Designing a minibinder for RaiA

The target is ribosome-associated translation inhibitor RaiA from a Marinimicrobia bacterium.

Target sequence: MNINFTARHFRAPDDLRDYAKDAVVRFEKHFDRIDQCEIVMLHENSVFMTEINLHIPQHDLYAKSSSPNGFKSIQGCIDKISSQIVKIVDQWKKHR

Starting binder: SSKEREREAYKRINKKMLEFFKAIMAFERGEASIEELIKAMLELLKALKKDLPLLSPDRREFNTNQARAFFADAKQAIEEKAKAQ

Predicted complex (target, then binder):
């Protein structure tokens, strides 16, 4: 999987970037192949906005989350994408 | 060197920030006690007192703003638990 992390208008500490990348790597347990994941963080007016695009065969998953807490903005996206993955996996179990 | 001391201070502060964030999440999920949350908060405060003055102005502002957001999140988590009782 190719993971691209971009921070706009601030310099992301290593721990913040690594938190985001490690969380996204865990999505690989649900799919044979993830093509790409794009993580963009914007910091403006004391608020972080995180966007995550996860590209897998036949699906593009997207989430956006904002918080004054940079880690929380990442976690909000992770939770939203995890919910979308659960729906996809449930659909596969019901259909063949 | 001065730059090495700043780099190490930045690493220590951001590690404690992450630990506090994890403590807040664990407390919200009922997996950690209020005492564990307070301990993580005190560890962050200790790191800020020691290391914040060693940072460049931009990094100092960044970590100050993040700490404020974390303290607000912790306060809200405690208040939500109190309301649930």

All structures and binding effects here are model predictions, and experiments might show otherwise.

1. Binder F21, in helix 1, packs against target Y19, F71 and K72. Is F21M predicted to benefit binding relative to the baseline, the best design so far? Result: No, it is strongly detrimental. The model cannot place this variant confidently. Flexible methionine probably replaces the flat ring poorly beside the target's aromatic residues.

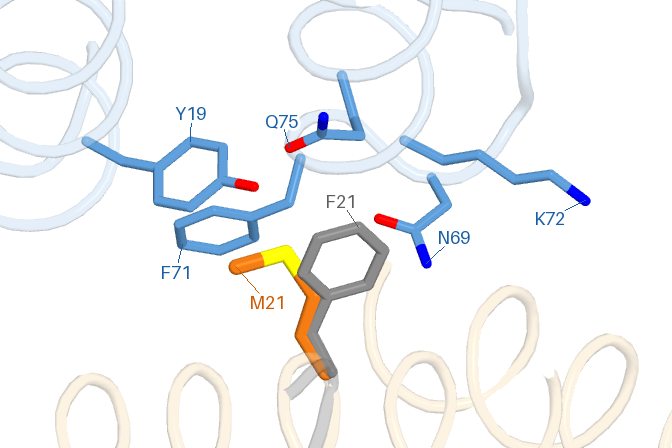
F21M overlaid on the baseline pose near target Y19, F71 and K72, with the old side chain gray, the new one orange and target residues blue. Only one of the repeated predictions is pictured each time, with dashes for its possible hydrogen bonds; a bond that most other predictions lack is treated as absent in the text.

2. Binder A69, in helix 3, rests against the target's loop residues P68 and N69. Would the A69N variant be expected to bind better or worse than the baseline? Result: Worse. No reliable pose emerges, and the larger, polar side chain may not fit so close to the loop.

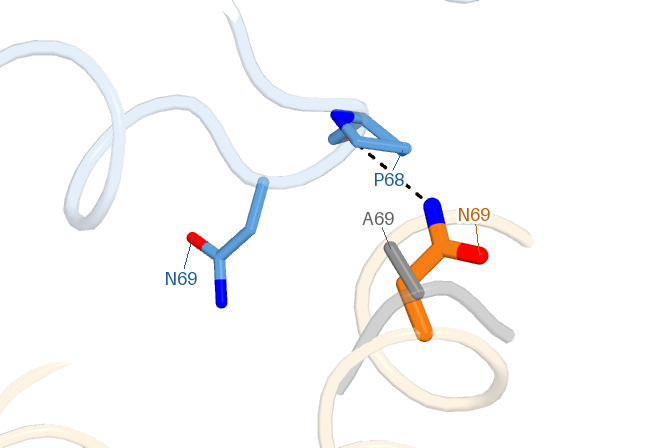
Binder mutation A69N beside target P68 and N69.

3. Binder F70, in helix 3, packs against target N69 and F71. Does F70Y raise predicted binding? Result: It doesn't; it lowers it. Tyrosine keeps this packing and adds a hydrogen bond to target N69, so the contacts do not explain the loss.

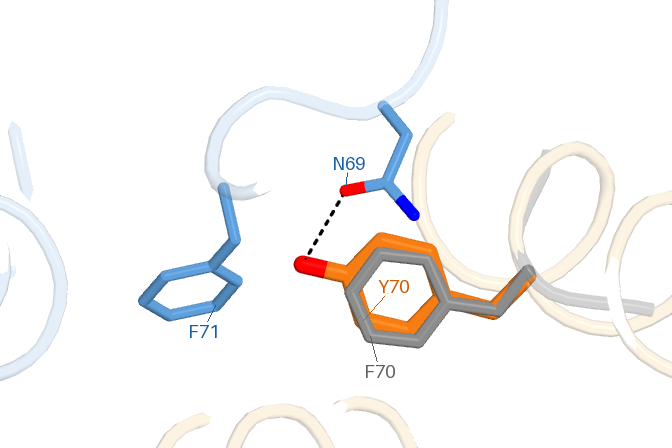
F70Y beside target N69 and F71.

4. Binder M25, in helix 1, touches target Q75, while binder D73, in helix 3, makes a hydrogen bond to target N69 and a salt bridge with target K72. Can M25F+D73F be regarded as beneficial in the model? Result: No, it is highly detrimental. The pose becomes uncertain. Phenylalanine cannot make the aspartate's polar bonds, a plausible cause, but either mutation could be responsible.

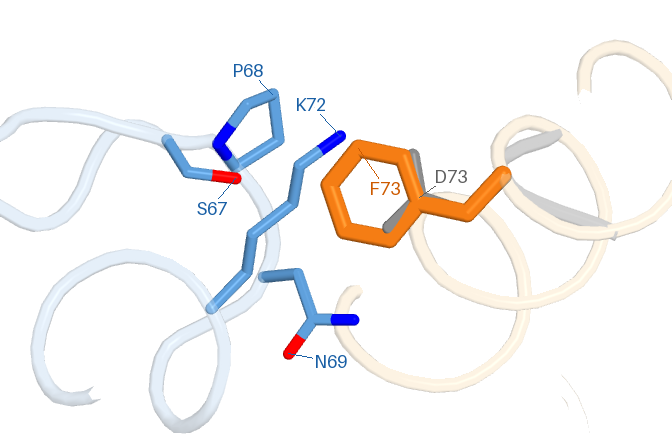
D73F overlaid on the baseline pose near target P68, N69 and K72.

5. F21V puts a short, branched side chain where the binder's ring meets target Y19, F71 and K72. Is the variant predicted to bind better or worse than the baseline? Result: Far worse. There is no dependable pose. Valine is hydrophobic, but probably too short to span this surface.

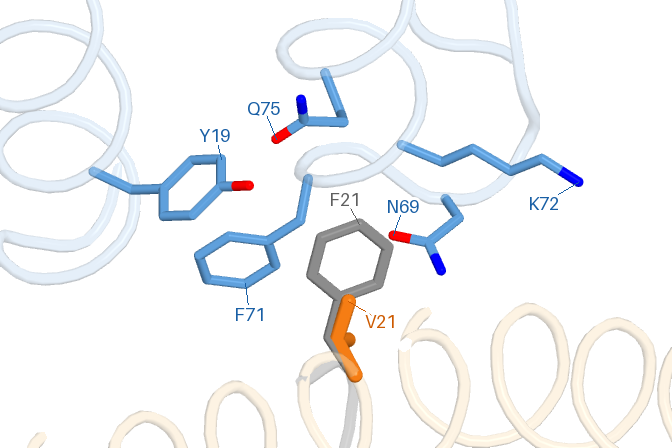
F21V overlaid on the baseline pose near target Y19, F71 and K72.

6. F21L offers leucine in place of the same ring against target Y19, F71 and K72. Does it raise computed binding? Result: It doesn't; it lowers it sharply. Again the model settles on no clear pose. With methionine and valine, this suggests that the site needs phenylalanine's shape as well as its hydrophobicity.

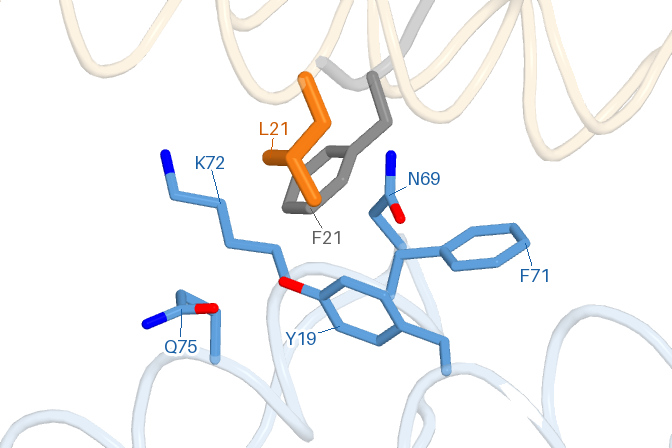
F21L beside target Y19, F71 and K72.

7. Binder F62, in helix 3, packs against target F10, P13 and F48. Is F62D expected to benefit engagement of the target? Result: No, it is severely detrimental. The binder's placement is unresolved. A small, charged aspartate likely leaves this nonpolar patch uncovered and is costly to strip of water.

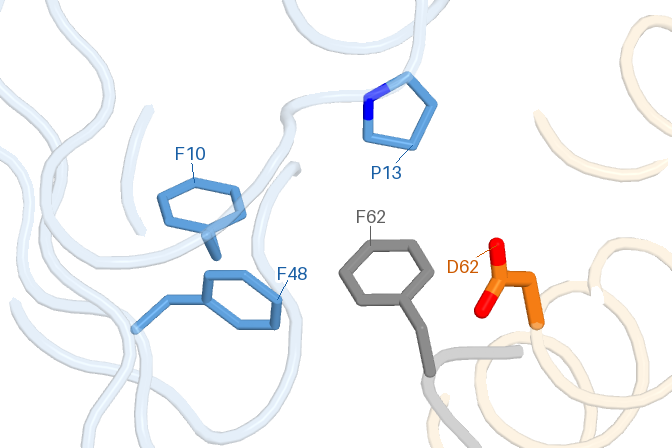
F62D beside target F10, P13 and F48.

8. In binder helix 1, L18 contacts target Y19 and F71, and M25 contacts target Q75. Would L18M+M25H bind better or worse than the baseline in the model? Result: Worse. No trustworthy pose is found. Either mutation might disturb the packing along this helix, and their effects cannot be separated.

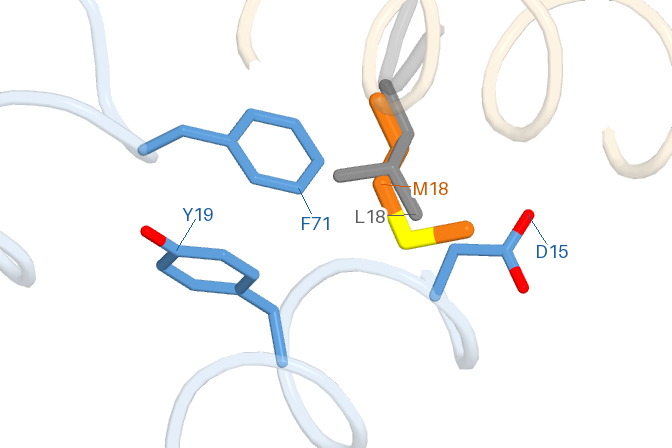
L18M beside target D15, Y19 and F71.

9. F21K brings a positive charge to the binder position that touches target Y19, F71 and K72. Does it raise predicted binding? Result: It doesn't; it lowers it greatly. The pose is unreliable. Lysine may be repelled by target K72, but neutral replacements also fare badly, so loss of the ring is the likelier common cause.

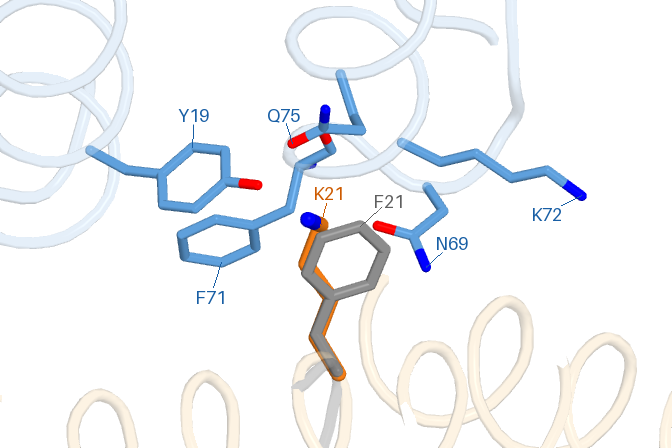
F21K overlaid on the baseline pose near target Y19, F71 and K72.

10. Binder L18 lies against target Y19 and F71. Can L18R be regarded as beneficial for predicted binding? Result: Yes, it is strongly beneficial, and the variant becomes the baseline. Arginine keeps the leucine's contacts and also reaches target D15, packing against it and forming a salt bridge. Binder K22 now touches target Y19 too. Arginine seems to suit a spot where aromatic surface borders acidic residues: its long stem packs while its tip pairs with the charge.

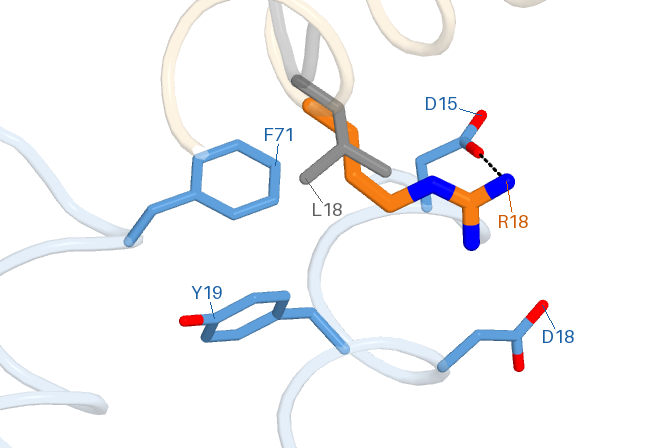
L18R beside target D15, D18, Y19 and F71.

11. Binder R18 packs against target D15, Y19 and F71 and forms a salt bridge with D15, while binder F21 now touches target Y19, F71, K72 and Q75. Is R18N+F21Y expected to bind better or worse than the baseline? Result: Much worse. The model gives no firm pose. Asparagine lacks arginine's reach and charge, and tyrosine's hydroxyl may be unwelcome, but the pair does not reveal which matters more.

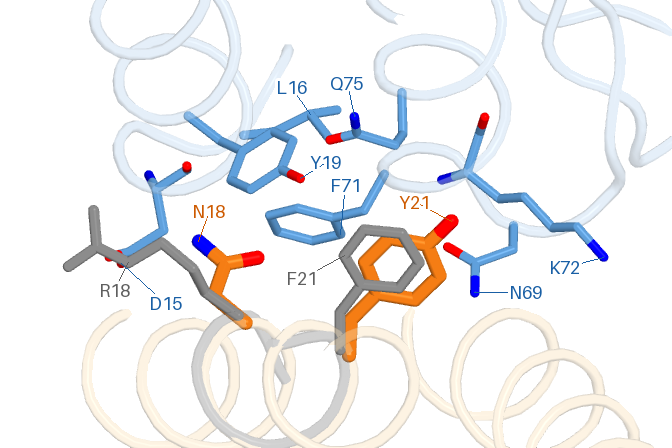
R18N+F21Y overlaid on the baseline pose near target D15, Y19, F71 and K72.

12. R18T+F21Y changes the same binder residues, the arginine paired with target D15 and the ring against target Y19, F71, K72 and Q75. Does it raise modelled binding? Result: It doesn't; it lowers it substantially. Binder T18 touches only target F71, and binder Y21 keeps the ring's contacts except Q75. Binder K15, K22 and M25 lose their contacts with target D15, Y19 and Q75, respectively. Meanwhile binder Y10 and S56 gain hydrogen bonds, and binder D58 a salt bridge, all to target R11. The binder appears to shift, with the new bonds failing to compensate, though neither mutation can be blamed alone.

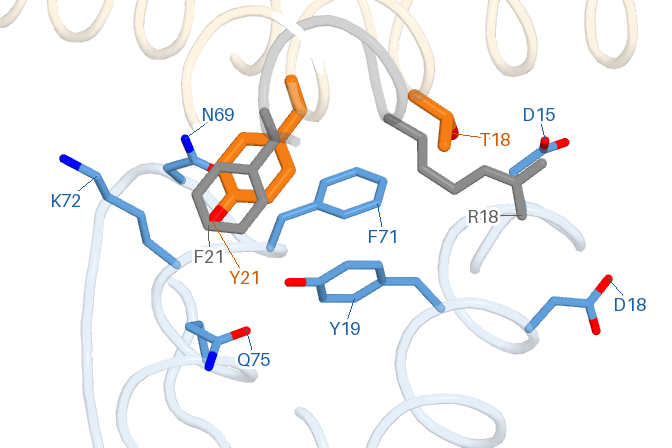
R18T+F21Y beside target D15, Y19, F71 and K72.

13. R18E reverses the charge of the binder residue that pairs with target D15 and packs against target Y19 and F71. Is it predicted to be beneficial? Result: No, it is highly detrimental. The variant cannot be positioned with confidence. Glutamate cannot keep the salt bridge and is probably repelled by the target's nearby aspartates.

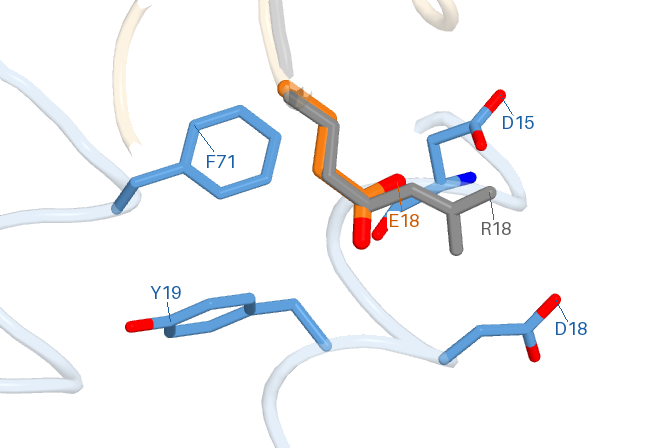
R18E overlaid on the baseline pose near target D15, D18, Y19 and F71.

14. Binder K15, in helix 1, has a backbone hydrogen bond with target D15. Would the K15R variant be expected to bind better or worse than the baseline? Result: Better, and it becomes the new baseline. Arginine retains that bond and adds packing and a salt bridge with target D15. The charge is unchanged, so the gain may come from arginine's longer reach and broader tip.

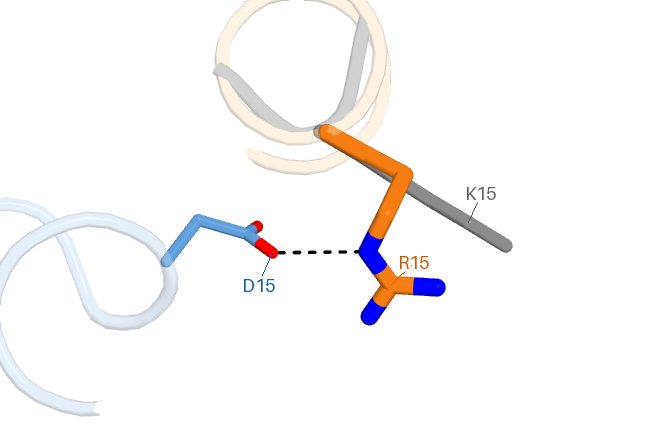
Binder mutation K15R beside target D15.

15. In binder helix 3, N63 has no stable contact with the target, while Q66 packs against target F48 and now hydrogen-bonds to the backbone of target P68 and G70. Does N63S+Q66M raise predicted binding? Result: It does, and both mutations join the baseline. Binder S63 also makes no lasting contact. Binder M66 gives up the hydrogen bonds and packs against target F48, N69 and G70. Nonpolar packing may serve better here, although neither mutation is tested alone.

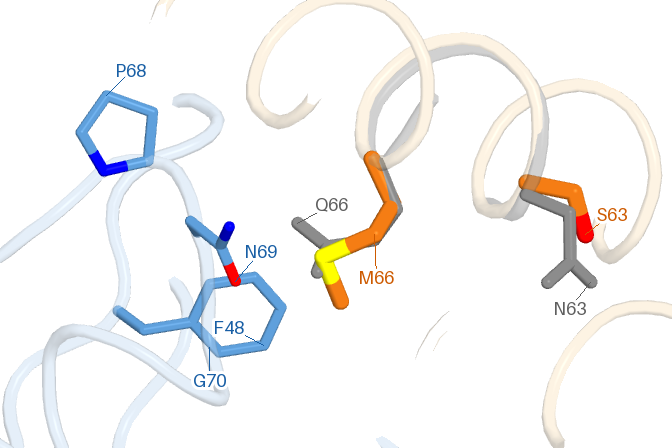
N63S+Q66M with target F48, P68, N69 and G70.

16. Binder R18 now forms salt bridges with target D15 and D22, besides packing against target D15, Y19 and F71. Can R18A be regarded as beneficial in the model? Result: No, it is detrimental. Alanine touches only target F71, and the lost charge pairing and packing likely explain the drop. The penalty is milder than for glutamate on an earlier baseline, consistent with an opposing charge costing more than a missing one.

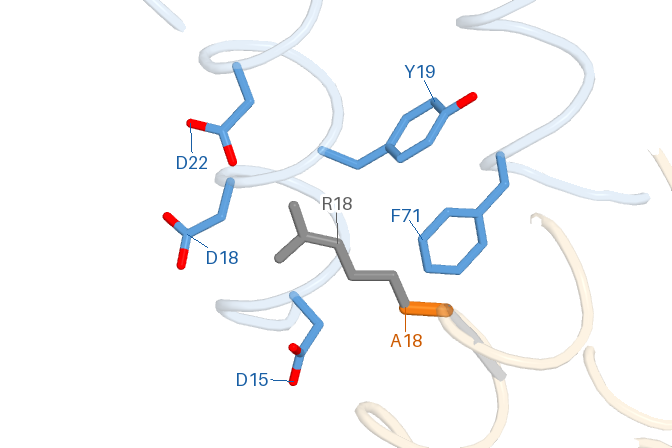
R18A beside target D15, Y19, D22 and F71.

17. Binder A23, in helix 1, and K83, in helix 3, have no persistent contact with the target. Is A23K+K83A predicted to bind better or worse than the baseline? Result: Neither; about the same, so the baseline stands. The new residues also stay clear of the target, which probably explains the lack of effect.

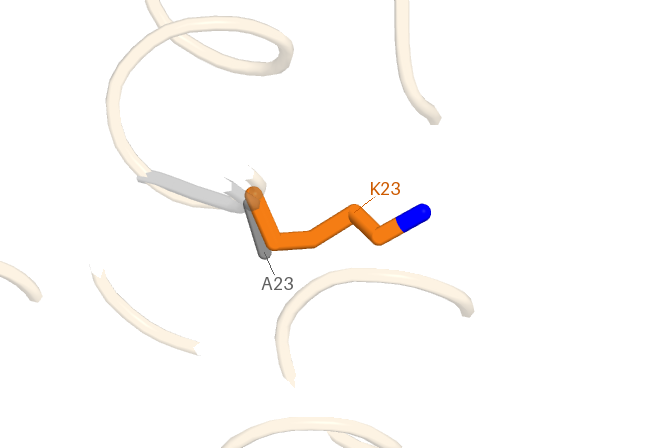
A23K, with no target residue near enough to be drawn.

The best design carries K15R+L18R+N63S+Q66M. It is predicted to bind far better than the starting binder, and its interface is modelled with confidence.

Final binder: SSKEREREAYKRINRKMREFFKAIMAFERGEASIEELIKAMLELLKALKKDLPLLSPDRREFSTNMARAFFADAKQAIEEKAKAQ

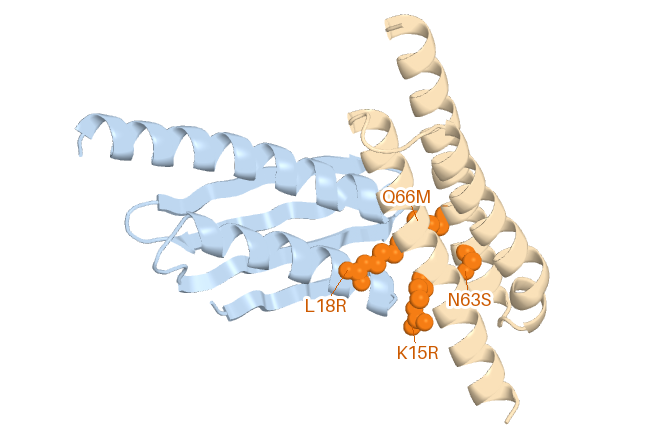
The final complex, with the target pale blue, the binder pale orange and the side chains that differ from the start as orange spheres.

On binder helix 1, the predictions favor long, positive side chains facing the target's acidic residues. R18 brings the largest gain, pairing with target D15 and D22 while packing against target Y19 and F71. Arginine is also preferred to lysine at binder position 15, although its salt bridge is absent from the final model, leaving packing and the backbone hydrogen bond to target D15. Binder position 21 needs phenylalanine against target Y19, F71, K72 and Q75, with binder M25 packing alongside. Binder Y10 and N14 cover target P13, but are never varied.

On helix 3, the predictions favor binder F62 against target F10, P13, H43 and F48, a small A69 against the target's P68 and N69, and F70 against target N69 and F71. Binder M66 beside target F48 is supported only together with S63. Binder D73, bonded to target N69 and K72, is worth keeping, though it too is changed only in a pair.

The predictions argue against short or acidic side chains at binder position 18, nonaromatic ones at 21, aspartate at 62, asparagine at 69 and tyrosine at 70. An extra hydrogen bond is no guarantee of better predicted binding to this target.